The target is the bacterial ATP synthase subunit delta.

Target sequence: MSSELWDVIKTKNDLEAAKEQLELLENGLYRRGAGGFERVLESRVREEFAEIIKRKIKKVNNAGINERNIIIHEIKKELTKAKMISITVGIDLPISVINMLHEWIMERMGEGIVINVIKEIDVIAGAKIEYEGRYGDYSWKKLLEAFNWKEIIGNRV

Starting binder sequence: NRPKTLDEKIHDFAGVISAEQLFLVYQKKRQEMKELGFSEKALKIFDRQYEKALKKVRKELAN

This is the structural model for those sequences.
């Protein structure tokens, strides 16, 4: 149940977007048309997150406004339990890499940890990592600076 | 034997991030050198030096 949520919400950006989308849904509980709950769920909520919400609604027979409000608040409560691991990296990480890193975290550190990716160009490779008050500099800047760039550049032609 | 501490898990996570980034850095830099007109000889020298750096990084991460 909760792991389904954390399979979709992997990063700080995912978490922030999910919170915003839940606010739009809540505001739509008593509205009609484009701002109404159904239209918001269809067009303003990330697809994978919307499917989780739809499944929760389906499990409640004839889910009215009150039942939908309960579902929204249950998800909000779960999102408040999120912990954050911050990684400062030197290059953009593809989505496939983020997914793999998040799977690794879930397997070895537990559910409900989202990744905050911070880019600093001075971190050429590796990462600076901060989690629950612990900080480590695992950047590989010094090791990569040992490259013999003169030999490489000297053979450009 | 014993369960890993949080610090050990963070260290292991750093290793995974470093390994993935080294491959990404290699691919990106090699492509940039090709686009700048570096010869195949220069690219092979880069490949050799990168392999040496990768071995060194992996050795340090194992300890």
């Amino acid at each position: 149940m909760s792991s389904e949520l954390w399979d979709v919400i992997k990063t700080k950006n995912d978490l922030e977007a999910a919170k915003e989308q839940l606010e739009l849904l809540e505001n739509g509980l008593y509205r009609r048309g484009a701002g109404g709950f159904e239209r918001v769920l269809e067009s303003r909520v990330r697809e994978e997150f919307a499917e989780i919400i739809k499944r929760k609604i389906k499990k409640v027979n004839n889910a009215g406004i009150n039942e939908r409000n309960i579902i929204i608040h249950e998800i909000k409560k779960e999102l408040t339990k999120a912990k954050m691991i911050s990684i400062t990296v030197g290059i953009d990480l593809p989505i496939s890499v983020i997914n793999m890193l998040h799977e690794w975290i879930m397997e070895r550190m537990g559910e409900g940890i989202v990744i905050n990716v911070i880019k600093e160009i001075d971190v050429i490779a590796g990462a600076k990592i901060e989690y629950e008050g612990r900080y480590g500099d695992y950047s590989w800047k010094k090791l990569l600076e040992a490259f013999n760039w003169k030999e490489i550049i000297g053979n450009r032609v | 034997n014993r369960p890993k501490t949080l610090d050990e898990k963070i260290h292991d996570f750093a290793g995974v991030i470093s390994a993935e980034q080294l491959f990404l850095v290699y691919q990106k830099k090699r492509q940039e050198m090709k686009e700048l007109g570096f010869s195949e000889k220069a690219l092979k020298i880069f490949d050799r030096q990168y392999e040496k750096a990768l071995k060194k990084v992996r050795k340090e991460l194992a300890n």

All structures and binding outcomes here are computed predictions, not measurements.

Problem. In the binder's first helix, I17 packs against target I87, L101 and A127, and E20 against target V97 and M100. In its second, I45 meets target E151, I152 and N155, and A53 meets target F147. Will I to K at position 17, E to K at 20, I to V at 45 and A to T at 53 strengthen predicted engagement?

Solution. No, predicted engagement is far weaker, and no reliable pose emerges. Burying lysine among hydrophobic residues is a plausible cause, though no replacement is isolated.

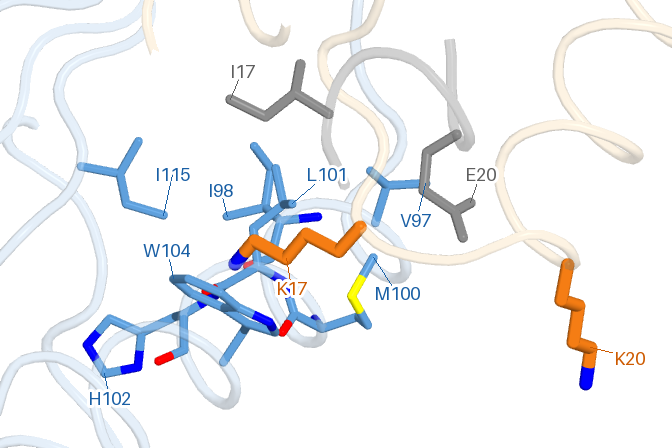
I to K at 17 and E to K at 20, overlaid on the earlier pose, with old side chains gray, new ones orange and target residues including V97, M100 and L101 blue. Only one of the repeated predictions is pictured each time, with dashes for its possible hydrogen bonds; the text goes by what most predictions agree on, which may be fewer bonds.

Problem. Binder D12 touches target W104, F13 sits among target I85, I87, L101, W104 and I105, and A14 meets target Y138. In the binder's loop, S39 hydrogen-bonds to the target backbone at N155 and R156. Does a candidate with D to S at position 12, F to I at 13, A to M at 14 and S to A at 39 bind more tightly in the model?

Solution. No, it is predicted to bind far less tightly and cannot be placed with confidence. Disturbed packing and the missing serine hydroxyl at 39 may both contribute.

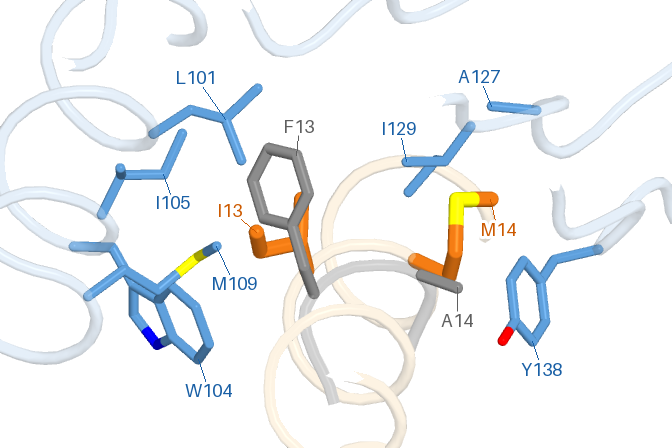
F to I at 13 and A to M at 14, near target L101, W104 and Y138.

Problem. Binder E20 rests against target V97 and M100. What happens to predicted binding with E to A at position 20?

Solution. Predicted binding increases greatly, and this becomes the running best. Alanine only grazes those residues, so the benefit probably comes from removing a charge from a greasy surface.

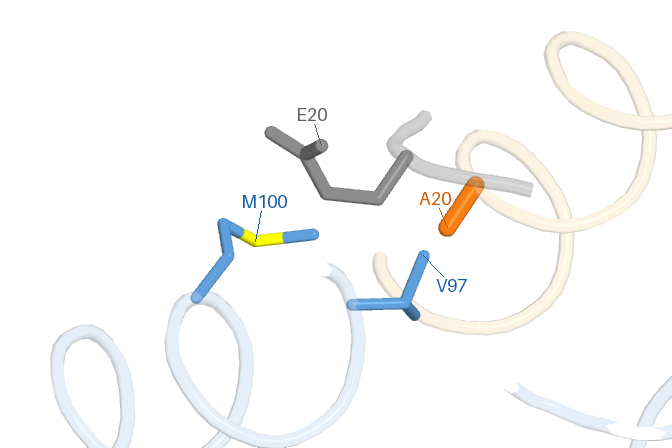
E to A at 20, beside target V97 and M100.

Problem. The binder's loop residue F38 lies against target I152 and R156. Will F to Y at position 38 strengthen modelled engagement?

Solution. No, modelled engagement is about as strong, and the running best stands. Tyrosine keeps both contacts, its hydroxyl apparently adding little.

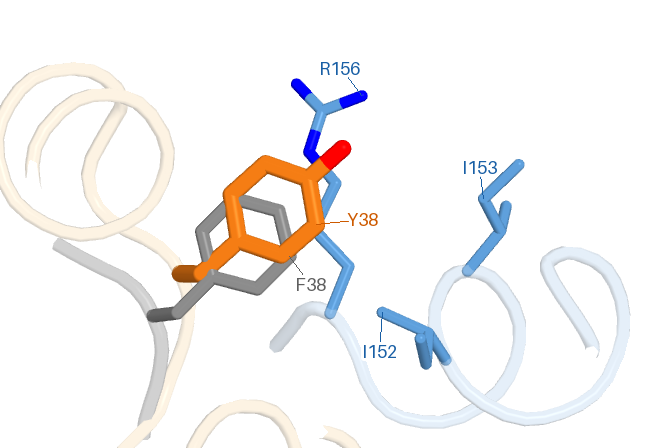
F to Y at 38, beside target I152 and R156.

Problem. Binder E60, in the second helix, only brushes target W140. Is the candidate with E to R at position 60 expected to bind more tightly than the running best?

Solution. Yes, tighter binding is predicted, and the replacement is kept. Arginine settles against target W140, plausibly because its flat, positive end suits an aromatic ring.

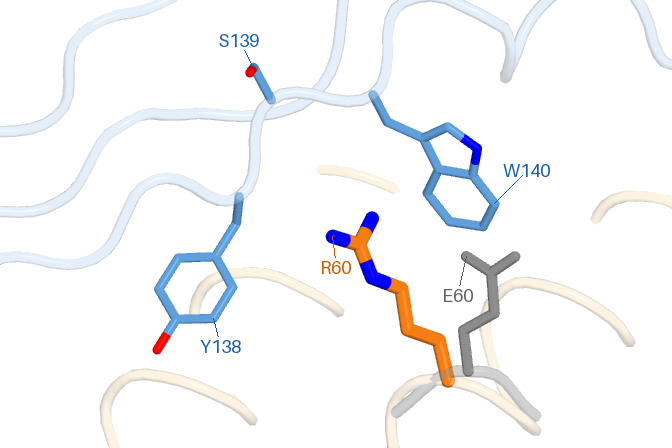
E to R at 60, near target Y138 and W140.

Problem. Binder F13 occupies the pocket of target I85, I87, L101, W104 and I105. How does predicted binding respond to F to S at position 13?

Solution. Predicted binding falls sharply, leaving no dependable pose. Serine is probably too small and polar for this hydrophobic pocket.

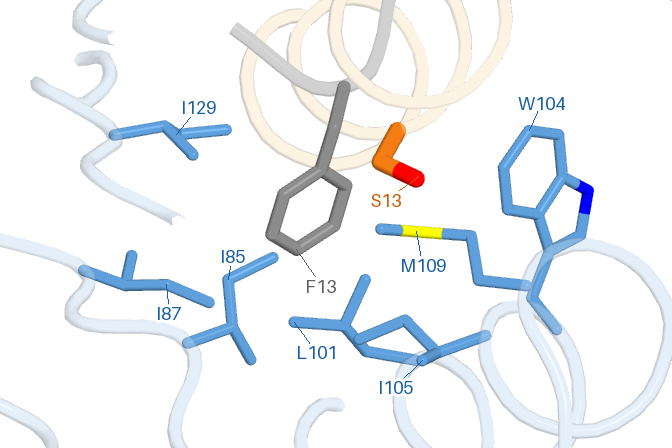
F to S at 13, among target I87, L101, W104 and I105.

Problem. In the first helix, binder I10 contacts target I129, Y131, R134 and Y138. Will I to V at position 10 strengthen predicted engagement?

Solution. No, predicted engagement is weaker. Valine retains target I129 and Y138 but loses the other two, suggesting that isoleucine's extra reach matters.

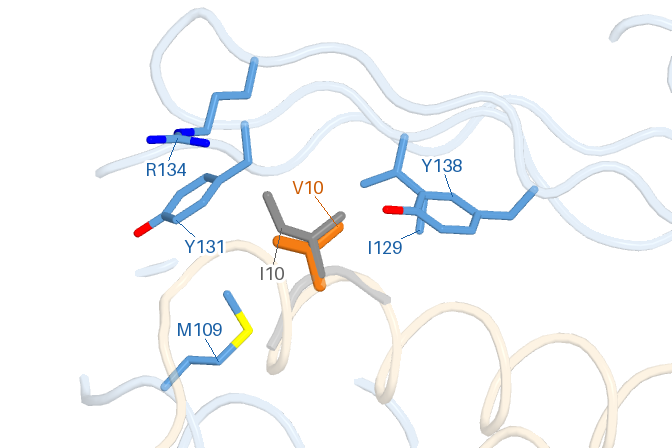
I to V at 10, among target I129, Y131, R134 and Y138.

Problem. Binder D7 lies against target R134 and forms a salt bridge with it. Does D to W at position 7 give tighter modelled binding?

Solution. No, modelled binding is far looser. Tryptophan touches target R134 and Y135, but this apparently cannot make up for the lost charge pairing.

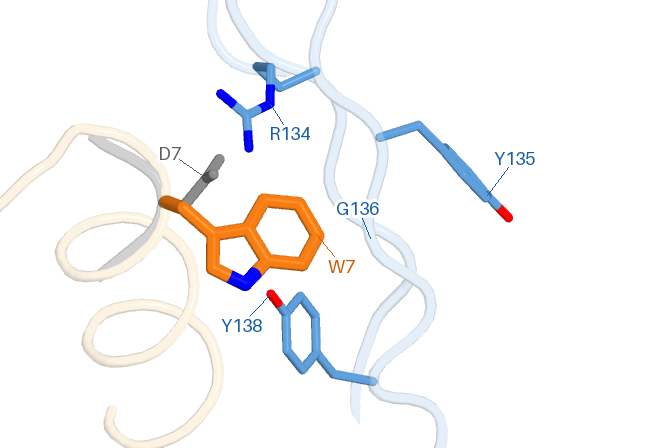
D to W at 7, near target R134 and Y135.

Problem. Binder S39 hydrogen-bonds to the backbone of target N155 and R156 and touches target V157. What happens to predicted binding with S to W at position 39?

Solution. Predicted binding decreases greatly. Tryptophan finds no lasting contact, and binder K41 loses its hold on target N155. The small serine likely anchors this loop to the target's tail.

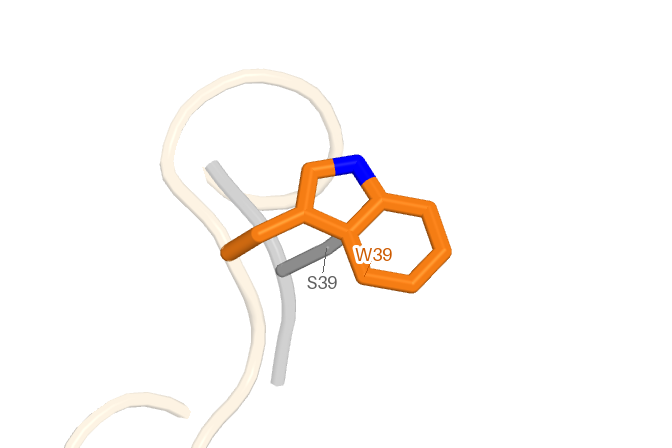
S to W at 39, with the old binder overlaid on the new pose and no target residue near enough to draw.

Problem. Binder D12 meets target W104, A20 grazes target V97 and M100, L22 contacts target L143 and F147, and R60 meets target W140. Will D to Y at position 12, A to I at 20, L to F at 22 and R to N at 60 strengthen computed engagement?

Solution. No, computed engagement is much weaker, without a trustworthy pose. Added bulk may crowd the first helix, but no contacts are available to confirm this.

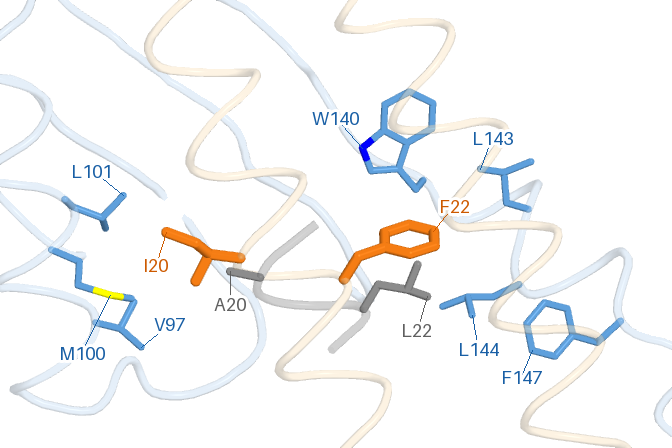
L to F at 22 and A to I at 20, near target V97, M100, L143 and F147.

Problem. Binder D12 and R60 touch target W104 and W140 respectively, L24 covers target P94 and V97, and the backbone of L36 hydrogen-bonds to target R156. Do D to L at position 12, L to R at 24, L to I at 36 and R to M at 60 tighten predicted binding?

Solution. No, predicted binding is far looser, and the pose is uncertain. Placing a charge on the nonpolar patch facing position 24 is one possible cause.

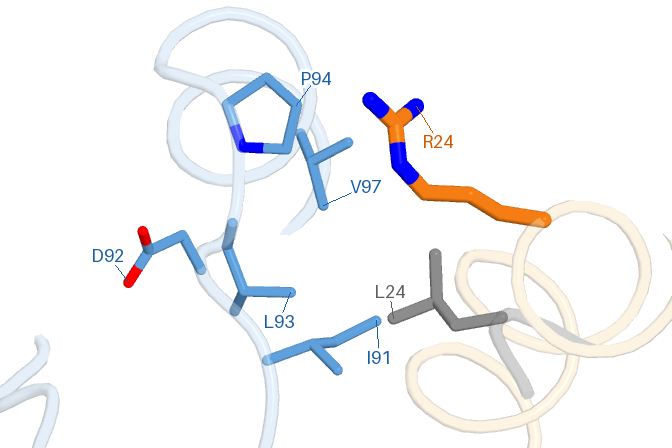
L to R at 24, near target I91, P94 and V97.

Problem. Binder S18 lightly touches target G126, W140 and L143. What does S to D at position 18 do to modelled binding?

Solution. Modelled binding drops steeply, even though aspartate packs against target W140 and hydrogen-bonds to it. Binder L22 loses target L143, and partly burying a charge may cost more than the new bond repays.

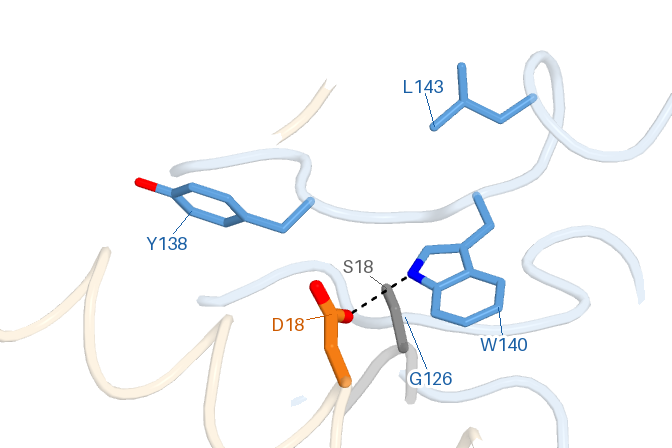
S to D at 18, near target G126, W140 and L143.

Problem. Binder D7 pairs with target R134, Q49 hydrogen-bonds to target N148 and E151, and V57 and R60 touch target W140. Will D to Y at position 7, Q to D at 49, V to L at 57 and R to M at 60 strengthen predicted engagement?

Solution. No, predicted engagement weakens. Binder L57 keeps target W140, but Y7 merely skims target Y138, and binder D49 and M60 hold no stable contact. The lost polar links probably contribute.

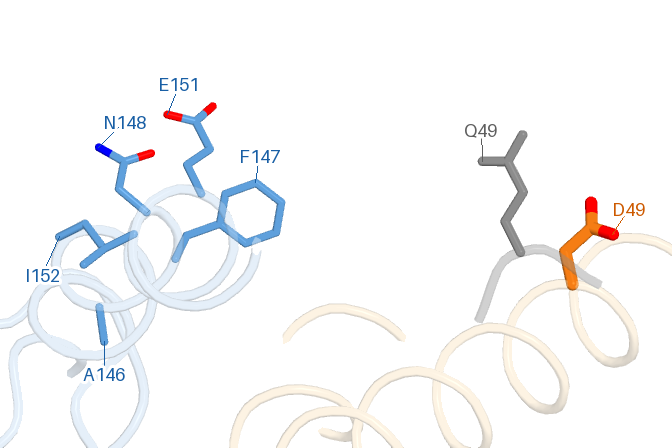
Q to D at 49, near target F147, N148 and E151.

Problem. Binder H11 touches target Y138, F13 fills the pocket by target W104, F46 meets target F147, W149 and I152, and binder L61 has no regular partner. Do H to S at position 11, F to L at 13, F to L at 46 and L to F at 61 tighten predicted binding?

Solution. Yes, predicted binding is tighter, and all four are carried forward. Binder S11 and L46 keep their predecessors' partners, L13 contacts target W104, I105 and I129, and F61 reaches target Y138 and W140. That aromatic packing may help, but no replacement can be credited alone.

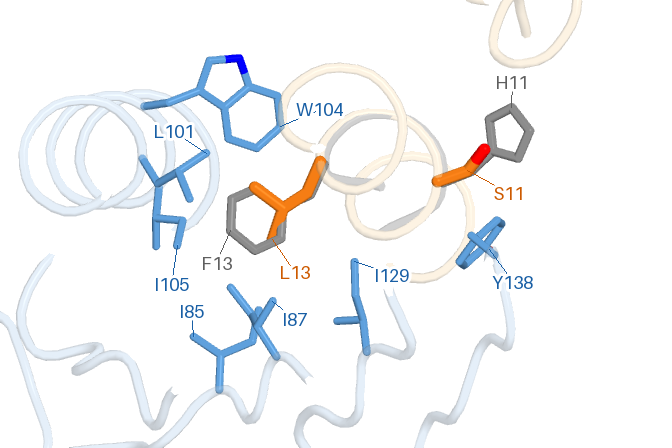
F to L at 13 and H to S at 11, near target W104, I105, I129 and Y138.

Problem. Binder I17 contacts target I87, L101 and A127, L24 covers target P94 and V97, and S39 and K41 hydrogen-bond to target N155. What happens to predicted binding with I to F at position 17, L to V at 24, S to D at 39 and K to A at 41?

Solution. Predicted binding decreases greatly. Binder F17 spreads onto target V89, L93 and V97, but V24 retains only target P94, D39 hardly reaches target R156, and binder A41 disengages. Losing the loop anchor may outweigh the broader packing.

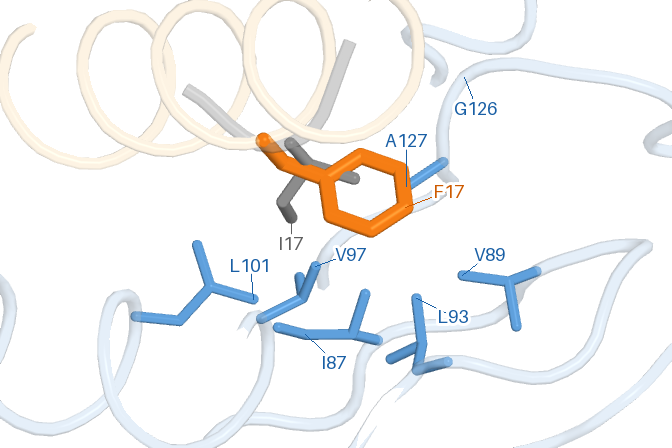
I to F at 17, among target I87, V89, L101 and A127.

Problem. Binder S11 meets target Y138, S18 skims target G126 and L143, Q21 contacts target I91 and G126, and binder F23 lacks a steady partner. Will S to H at position 11, S to F at 18, Q to T at 21 and F to K at 23 strengthen modelled engagement?

Solution. No, modelled engagement is about as strong, so the running best stays. Binder F18 nestles against target Y138, W140 and L143, and T21 preserves a hydrogen bond to the target's G126 backbone. However, binder L22 loses target L143 and F147, so gains and losses may cancel.

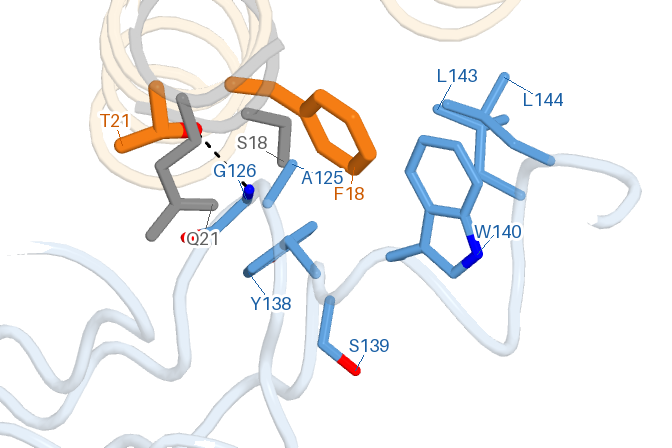
Q to T at 21 and S to F at 18, near target A125, G126 and W140.

Problem. Binder L13 contacts target W104, I105 and I129, F38 meets target I152 and R156, Q49 bonds to target N148 and E151, and K56 brushes target W140. Do L to I at position 13, F to E at 38, Q to N at 49 and K to W at 56 tighten computed binding?

Solution. No, computed binding is far looser. Binder I13 adds target I85 and M109, and W56 finds target L143 and A146, but binder E38 and N49 lose contact. A weaker hold on the target's final stretch may be responsible.

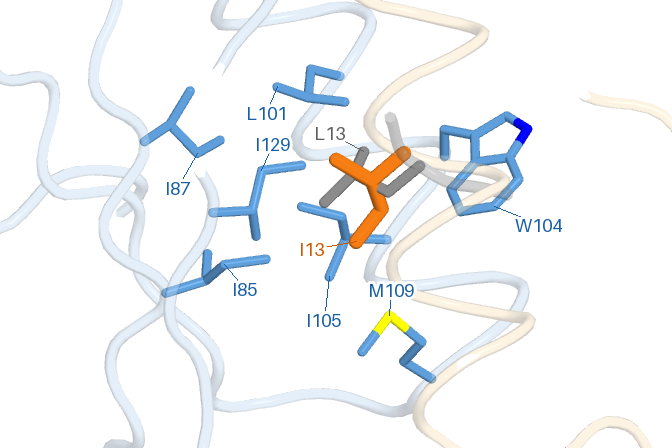
L to I at 13, among target I85, W104, I105 and M109.

Problem. Binder I17 meets target I87, L101 and A127, F38 touches target I152 and R156, V57 touches target W140, and binder E51 has no lasting contact. How does predicted binding respond to I to V at position 17, F to Y at 38, E to Q at 51 and V to I at 57?

Solution. Predicted binding decreases. Binder I57 gains target L143, but V17 loses target I87, Y38 loses target I152, and binder S39 loses its bonds to the target backbone. Tyrosine alone at 38 is neutral in an earlier candidate, which points toward the other replacements or their combination.

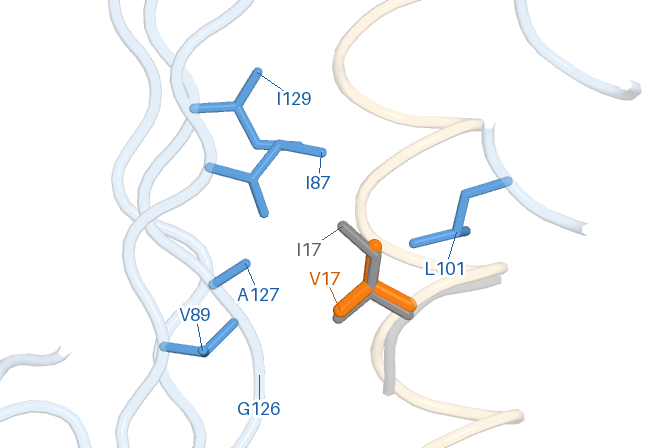
I to V at 17, among target I87, L101 and A127.

The best design overall carries H to S at position 11, F to L at 13, E to A at 20, F to L at 46, E to R at 60 and L to F at 61. It has a confidently modelled interface and is predicted to bind far better than the start.

Final sequence: NRPKTLDEKISDLAGVISAAQLFLVYQKKRQEMKELGFSEKALKILDRQYEKALKKVRKRFAN

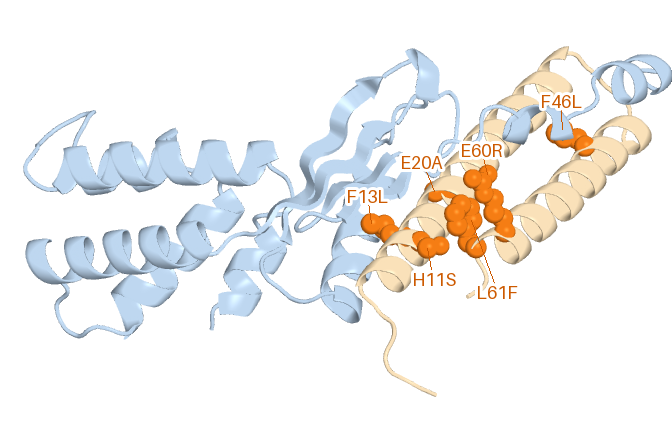
The final complex, with the target pale blue, the binder pale orange and side chains that differ from the start as orange spheres.

The predictions favor a hydrophobic face on the binder's first helix, with isoleucine at 10 and 17, leucine or phenylalanine at 13, and a small alanine at 20. Around target W140, they favor arginine at 60 and, less certainly, phenylalanine at 61. Polar anchors complete the interface: aspartate at 7 for target R134, serine at 39 for the backbone of the target's tail, and probably glutamine at 49 for target N148 and E151.

They disfavor acidic residues at 18 or 20, a small polar residue at 13, a shorter side chain at 10, and bulky rings in place of the anchors at 7 and 39. Extra contacts are no guarantee of better predicted binding when they bury a charge or displace an anchor.